Designing a minibinder against an insect ferroxidase

A tryptophan, with its broad indole ring, stood out on the strands that formed this site on a ferroxidase from Neoptera. Around it lay small nonpolar and polar side chains, a proline-containing loop and a few charges. The binder was a 94-residue, three-helix protein.

Target sequence: MKYRLELLRDQLFVASLSRKLSICTGPLYVPAEGIEPVVFEKICSETLESLFEYFEELIDQSPQLKGADITFSDGVLTVALGSNYGTYVINRQTPNKQIWLSSPISGPKRYDLELKNGGYWVYKHDGVSLHNLLQNEISKIVDNVDFKSCAHSVV

Starting binder: QDFLEDFKDHYEWLKEFFKKKAKKIESSEQYIELLEQQINIPENQIKFLEREKKKAEEEGGDDEEKAIIEHWLRKFKKMLKDLKEDLEEELEKQ

Backbone model:
């Protein structure tokens, strides 16, 4: 309830101001600072490439995913799991130094890079990593899923 | 819930990304592939919002919450319709 009311306020606020000015920051929306762009780019690329390869393996080995399709281009990973399961979109968002996720189950999320342990991706509102979210959601579709095998994973 | 904070920016960024990519495409075949990728975006959001609509109806969500869900459902359903029409038109050129 509280978060839904705050989101409505934020959407109306953004809509009101985007006609005049772009607001990329407010008191609550400070971009991740101190991360060198080269470091972000390297870790983000390794993350997306590793996820792409792992999803390819899952699709290839899983009869439940027959007919699934995966594409990776220009920092956008699209994992189409069919009409029954939906499509995951995972993309690099360089200006924010983030990875953005669109999940057919849990909706949109923005992941910040945490440099500890060689780097991994964390959702600020619940502390759950990108790979842990994928582990939880994809394991309901496919047996023996292990996203810990991917680069920059913390499950 | 938290997804709504990021909803508009996330969606608009993906839409603009695909528009920029479409401007660089020189073949009908590449454009068809791009349209097929773009269709996934509103399809994702419609599925998610339909579940949130059902949840809000069952749990007695307030009128503002229901109105926001309906607003975005209409926007995504229109976007999906427009993309599918573009795809059908492009396929007819084959």
């Amino acid at each position: 309830m509280k978060y839904r009311l705050e989101l409505l306020r934020d959407q109306l606020f953004v809509a009101s101001l985007s006609r005049k000015l772009s607001i990329c920051t407010g008191p609550l929306y400070v971009p991740a600072e101190g991360i060198e762009p080269v470091v972000f780019e390297k870790i983000c690329s390794e993350t997306l490439e590793s996820l792409f390869e792992y999803f390819e393996e899952l699709i290839d080995q899983s009869p439940q995913l027959k007919g699934a399709d995966i594409t990776f281009s220009d920092g956008v990973l699209t994992v189409a799991l069919g009409s029954n399961y939906g499509t995951y979109v995972i993309n690099r968002q360089t200006p924010n130094k983030q990875i953005w996720l669109s999940s057919p189950i849990s909706g949109p999320k923005r992941y910040d890079l945490e440099l500890k342990n060689g780097g991994y991706w964390v959702y600020k509102h619940d502390g759950v990593s990108l790979h842990n979210l994928l582990q939880n959601e994809i394991s309901k579709i496919v047996d023996n899923v292990d996203f810990k095998s991917c680069a920059h994973s913390v499950v | 819930q938290d997804f709504l904070e990021d909803f508009k920016d996330h969606y608009e960024w993906l839409k603009e990304f695909f528009k920029k990519k479409a401007k660089k495409i020189e073949s009908s075949e590449q454009y068809i592939e791009l349209l097929e990728q773009q269709i996934n975006i509103p399809e994702n959001q419609i599925k998610f919002l339909e579940r949130e609509k059902k949840k809000a109806e069952e749990e007695g969500g307030d009128d503002e919450e229901k109105a926001i869900i309906e607003h975005w459902l209409r926007k995504f359903k229109k976007m999906l319709k427009d993309l599918k029409e573009d795809l059908e038109e492009e396929l007819e050129k084959q």

Every structure and every verdict on binding here came from computation, not from experiment. Each variant was built from the best design so far, called the reference, and compared with it. Replacements were always in the binder, and because they came in groups, explanations of their effects are inferences.

1. With W to F at position 13 and K to R at position 77, computed binding went up. The smaller ring in helix 1 kept target V76, N91 and Q93 but gave up W100, while binder H10 gained a hydrogen bond to target S102. Position 77, in helix 3, had no lasting target contact. Phenylalanine may have let helix 1 settle more comfortably, and this variant became the reference.

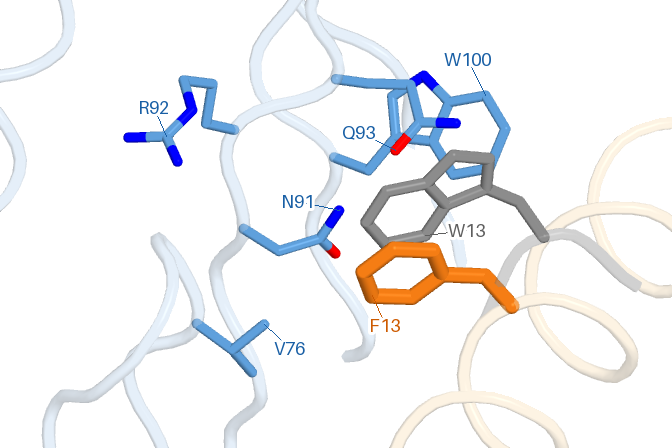
W to F at position 13 near target V76, N91, Q93 and W100, with the old side chain gray, the new one orange and target residues blue. Here and below, any dashes link polar atoms that lie close in one sampled model; the discussion ignores those that don't recur across predictions.

2. Replacing Q to E at position 1, D to G at position 6, H to W at position 10 and L to S at position 14 was predicted to destabilize the complex. Glycine forfeited the salt bridge to target R110. The new tryptophan reached farther, to target V89 and N91, but the pose shifted and binder F13 left target V76. Extra bulk apparently did not repay these losses.

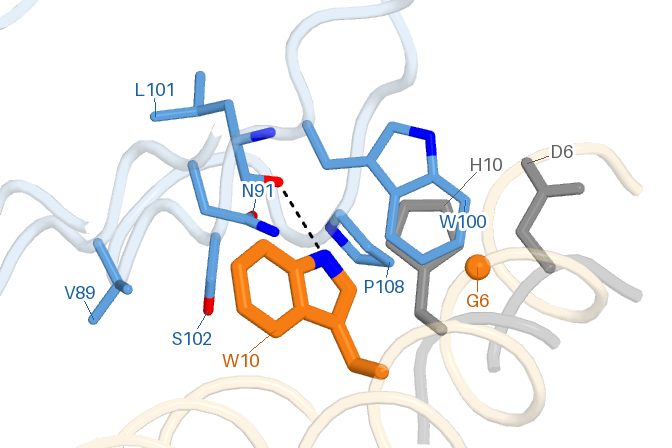
H to W at position 10 and D to G at position 6 near target W100, S102 and P108, with the old binder laid onto the new pose.

3. The variant with D to L at position 6, F to M at position 7, D to H at position 9 and I to E at position 68 was far inferior by the score. It could not be placed reliably on the target. Both aspartates had formed salt bridges with target R110, so removing them together plausibly left that charge without a partner.

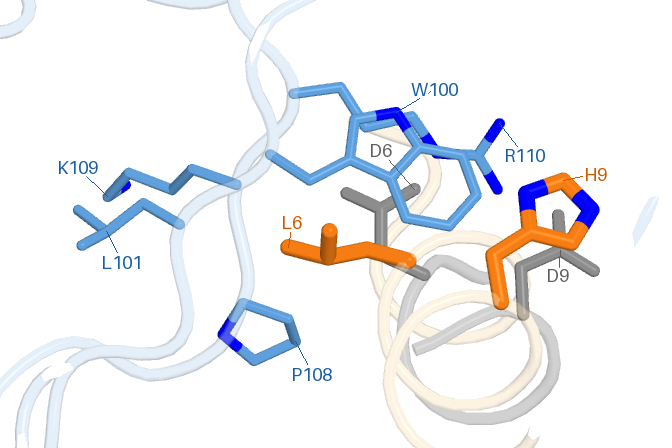
D to L at position 6 and D to H at position 9 near target W100 and R110, laid onto the earlier pose.

4. After D to V at position 9 and E to D at position 64, computed binding was essentially unchanged, and the reference stayed. Valine still lay against target W100 and R110, without the salt bridge. In a shifted pose, binder D6 gained a hydrogen bond to target Y123, while other contacts lapsed. The charge at position 9 seemed dispensable.

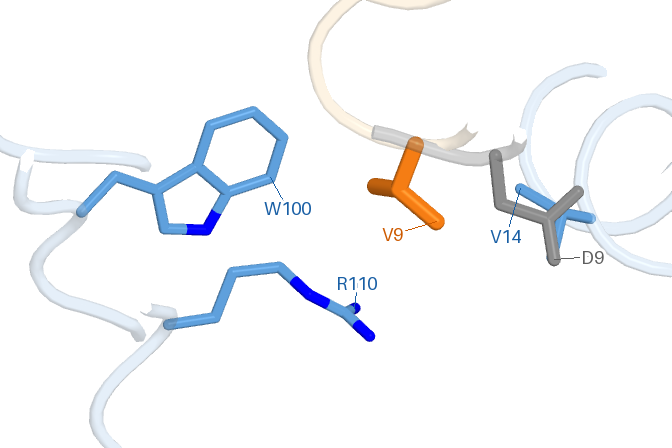
D to V at position 9 beside target W100 and R110, with the old binder laid onto the new pose.

5. Combining D to R at position 2, H to D at position 10, F to Q at position 17 and Q to H at position 37 sent computed binding far down. No dependable pose emerged. Binder H10 had sat among target W100, L101 and P108, where burying a carboxylate would probably be costly, and glutamine removed the nonpolar ring that had covered target V76.

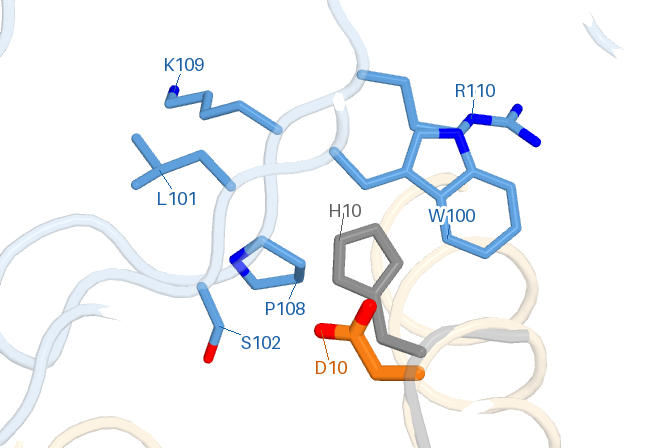
H to D at position 10 among target W100, L101, S102 and P108.

6. The next variant carried D to F at position 2, F to Y at position 7, I to F at position 41 and Q to M at position 45, and was inferior by the score. Position 2 lost its hydrogen bond and packing with target H125. Tyrosine kept target P108, F41 met target S102, and M45 only grazed the surface. The larger side chains may have forced the accompanying shift in pose.

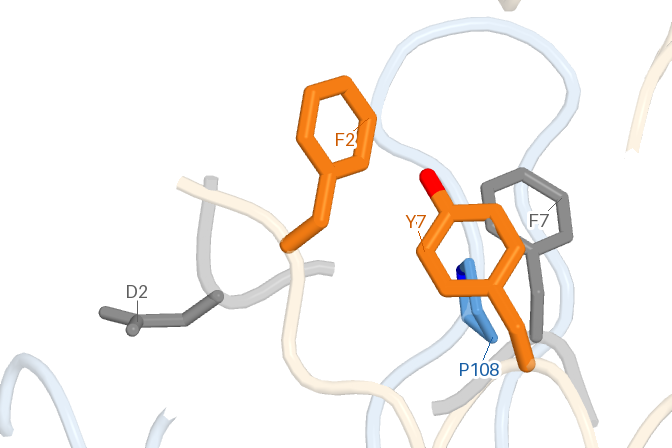
D to F at position 2 and F to Y at position 7, with target P108 and the old binder laid onto the new pose.

7. Together, D to A at position 2 and E to K at position 33 were predicted to stabilize the complex greatly. Alanine rested against target H125 without the old hydrogen bond, and K33 made no persistent contact. Elsewhere, binder D6 gained a hydrogen bond to target Y123, as did binder N40 to target T87. Shedding negative charge may have helped near the target's aspartates, though the contacts hardly explained so large a gain. Both replacements were carried forward.

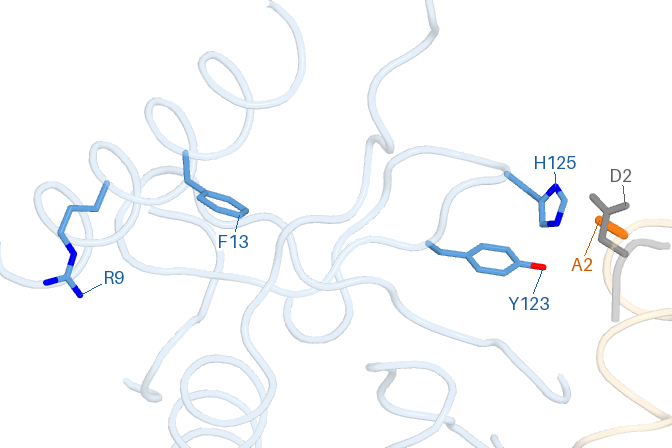
D to A at position 2 near target Y123 and H125.

8. Computed binding fell steeply with E to L at position 5, F to A at position 13, K to M at position 24 and I to M at position 41. The binder had no trustworthy placement. Alanine could not span target V76, N91 and W100 as the ring had, and M24 could not form the salt bridge to target D74. The branched I41, which had fitted against target T87 and V89, was gone too.

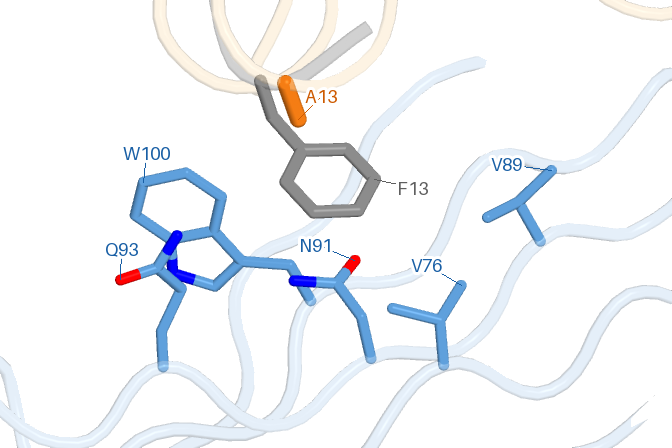
F to A at position 13 near target V76, N91 and W100, laid onto the earlier pose.

9. Introducing H to M at position 10, K to Y at position 24, N to H at position 40 and F to Y at position 48 gave a far inferior score. The binder adopted a different pose. The replaced residues lost hydrogen bonds to target S102 and T87 and the salt bridge to D74, while Y48 kept target S106 and G107 but not I105. Packing alone seemed a poor substitute for those polar pairings.

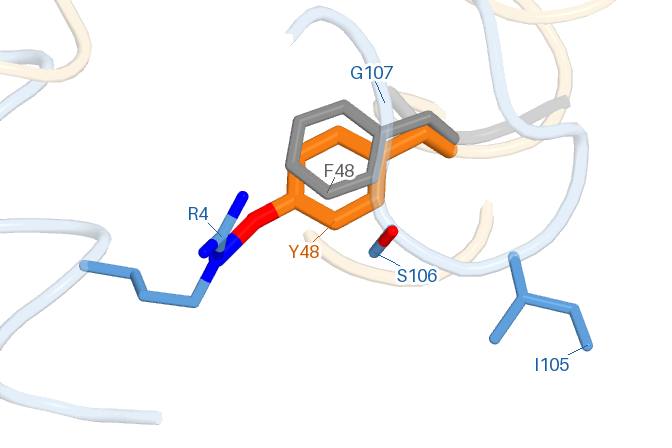
F to Y at position 48 beside target I105, S106 and G107, with the old binder laid onto the new pose.

10. A strong destabilization was predicted for H to S at position 10, F to M at position 17, I to A at position 41 and F to T at position 48. The docking was too uncertain to interpret. The old side chains had covered target P108, V76, V89 and the loop from I105 to G107, so trimming them probably removed too much buried surface.

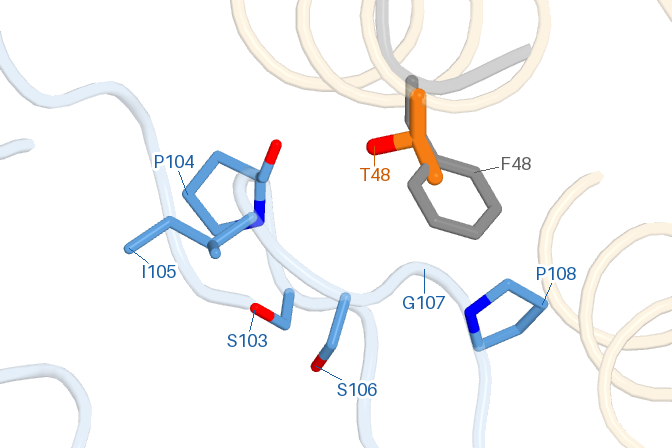
F to T at position 48 by the target loop from S103 to P108, laid onto the earlier pose.

11. With I to T at position 41 and F to Q at position 48, computed binding dropped sharply. Threonine left target T87 and V89 for S102, glutamine lost target I105, and the pose shifted. Both replacements made helix 2 more polar, suggesting that it needed nonpolar surface at one or both positions.

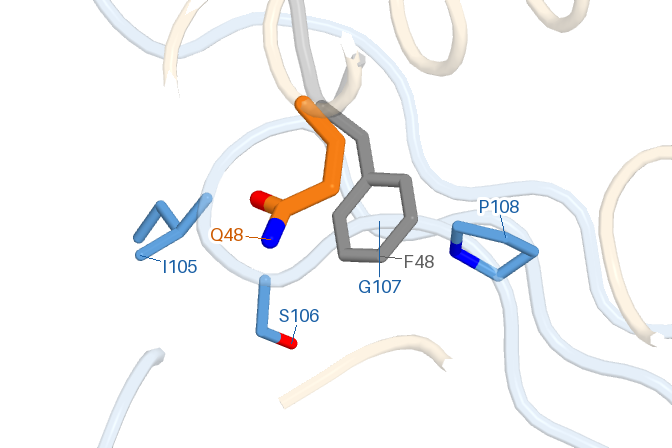
F to Q at position 48 near target I105, S106 and G107, with the old binder laid onto the new pose.

12. The set of D to I at position 9, F to Y at position 13, K to H at position 24 and F to L at position 48 was predicted to destabilize the complex severely. In a displaced pose, Y13 touched target Q93 and W100 instead of V76 and N91, and the replacements broke salt bridges to target R110 and D74. Leucine only skimmed the target loop, hinting that position 48 needed a flat ring as well as nonpolar character.

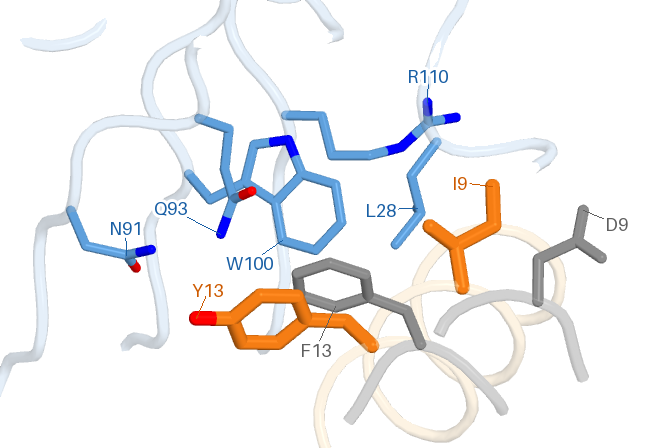
F to Y at position 13 and D to I at position 9 near target Q93, W100 and R110, with the old binder laid onto the new pose.

13. Making A to W at position 2, D to E at position 6, H to N at position 10 and N to L at position 40 left the design far inferior by the score. No reliable complex was modelled. Three of these positions had made hydrogen bonds, to target Y123, S102 and T87. Altered reach or lost polarity could have broken them, and tryptophan may have crowded target H125.

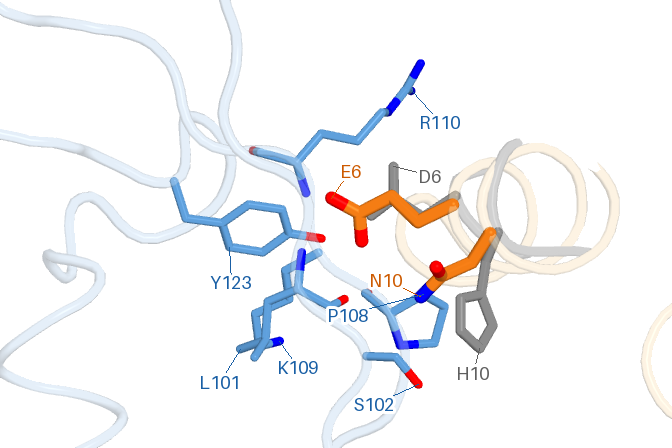
D to E at position 6 and H to N at position 10 near target S102, R110 and Y123, laid onto the earlier pose.

14. Following D to A at position 9, N to S at position 40, N to G at position 44 and Q to M at position 45, computed binding rose. Alanine lay against target W100 and R110, serine kept the hydrogen bond to target T87, and glycine scarcely reached target P104. Methionine traded hydrogen bonds for packing at target S102. Binder H10 regained target W100 and bonded to the backbone of K109, so smaller side chains may have allowed a closer fit. This became the reference.

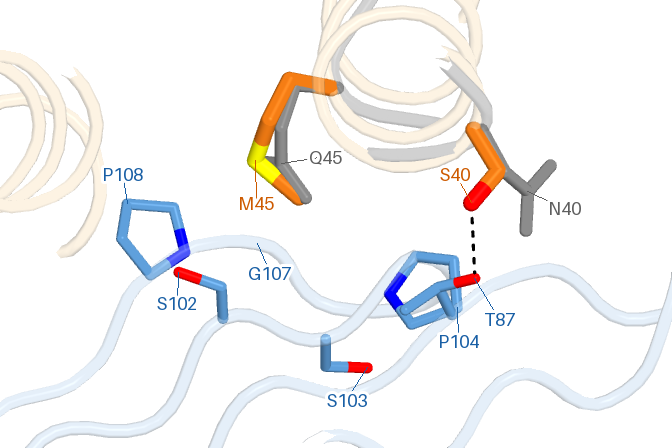
Q to M at position 45 and N to S at position 40 near target S102 and T87, with the old binder laid onto the new pose.

15. The variant with F to T at position 7, E to Q at position 52, D to S at position 62 and I to E at position 68 was superior by the score, and all four were kept. Only position 7 had touched the target. As it withdrew from target P108, binder M45 and F48 moved against that proline, so removing the ring perhaps made room for helix 2.

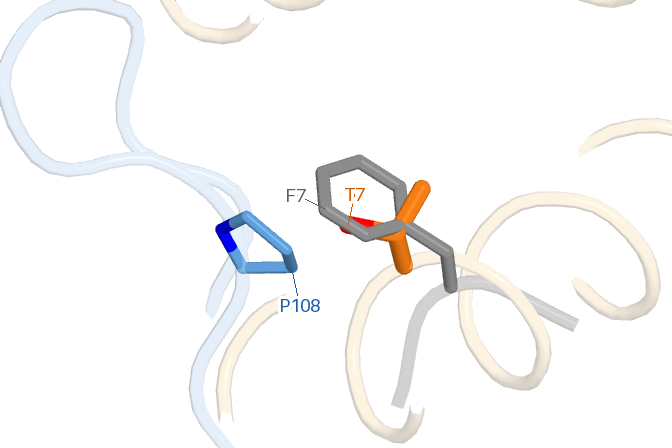
F to T at position 7 beside target P108, with the old binder laid onto the new pose.

16. Computed binding went far down with E to A at position 5, D to E at position 6, K to Y at position 20 and E to P at position 90. Yet E6 kept its bonds to target R110 and Y123 and added one to the R110 backbone, while Y20 bonded to target D74. These contacts did not explain the loss. Proline, which lacks a backbone NH, may have disrupted helix 3.

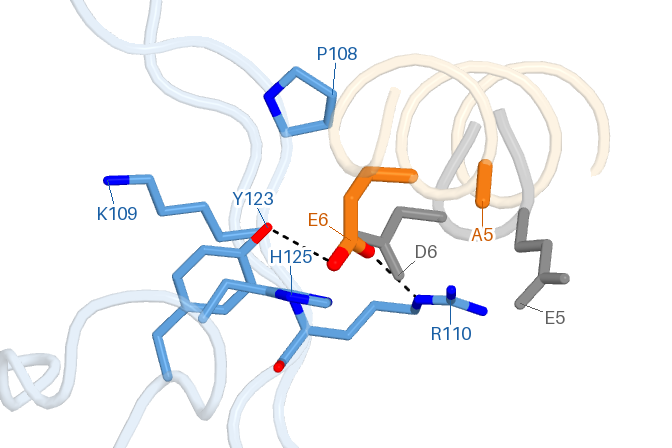
D to E at position 6 and E to A at position 5 near target R110, Y123 and H125.

17. Taken together, H to G at position 10, F to S at position 13, F to V at position 17 and K to S at position 20 were predicted to destabilize the complex heavily. Glycine abandoned the close fit across target W100, L101, S102, P108 and K109. Serine 13 bonded to target N91 but lost V76 and W100, although V17 still reached V76. The pose moved, probably because the binding face of helix 1 had been hollowed out.

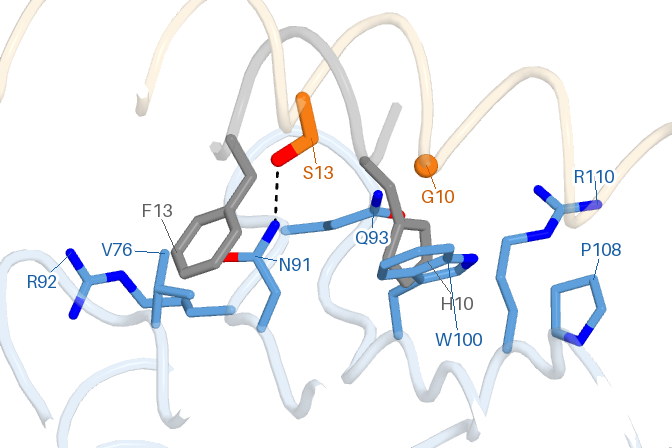
H to G at position 10 and F to S at position 13 near target V76, N91, W100 and P108.

18. With T to S at position 7, L to F at position 14, F to L at position 17 and Q to I at position 37, computed binding went up. Position 14, previously out of contact, now reached target V89 and S102, while leucine preserved the contact with target V76. Isoleucine 37 lay against target D69 and A80 in place of T78, and position 7 stayed marginal. Broader nonpolar coverage of the strands was a likely benefit, and these replacements were kept.

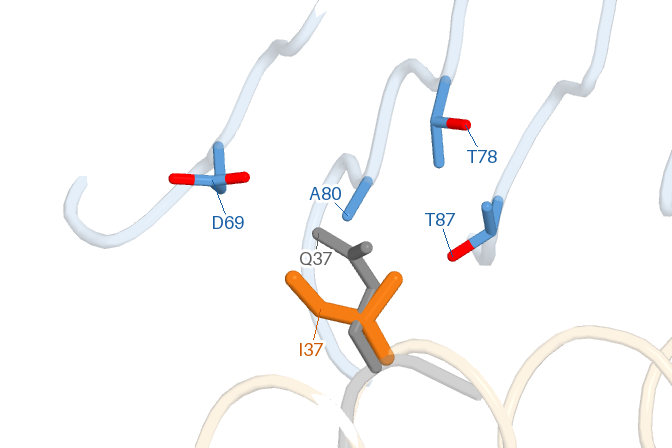
Q to I at position 37 near target D69, T78 and A80.

Variant 18 was the best design overall, far superior to the start by the score and with a confidently predicted interface. It accumulated the replacements of variants 1, 7, 14, 15 and 18.

Final binder: QAFLEDSKAHYEFFKELFKKKAKKIESSEQYIKLLEIQISIPEGMIKFLERQKKKAEEEGGSDEEKAEIEHWLRKFRKMLKDLKEDLEEELEKQ

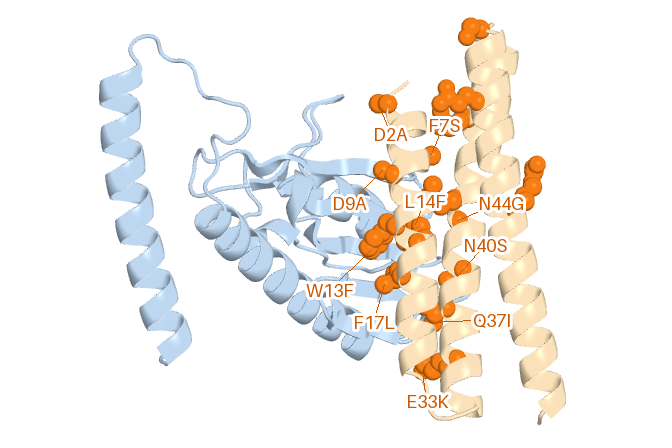
The final complex, with the target pale blue, the binder pale orange and side chains that differ from the start shown as orange spheres.

The predictions favored a nonpolar center: binder F13, F14 and L17 over target V76, V89 and W100, binder I37 and I41 by target A80, T87 and V89, and binder M45 and F48 around target P108 and its loop. Binder H10 supplied both a ring and a hydrogen bond between target W100 and P108. Polar partners ringed this center, with binder D6 meeting target R110 and Y123, K20 and K24 meeting D74, K33 meeting D69, S40 meeting T87, and R51 meeting the loop backbone. Small side chains suited binder positions 2, 7, 9 and 44.

The predictions argued against stripping the central rings, making positions 41 and 48 polar, removing both acidic partners of target R110, or putting proline in a helix. Every variant that replaced binder D6, H10, F13, K24, I41 or F48 scored lower, so these residues looked the safest to preserve, although none was tested alone.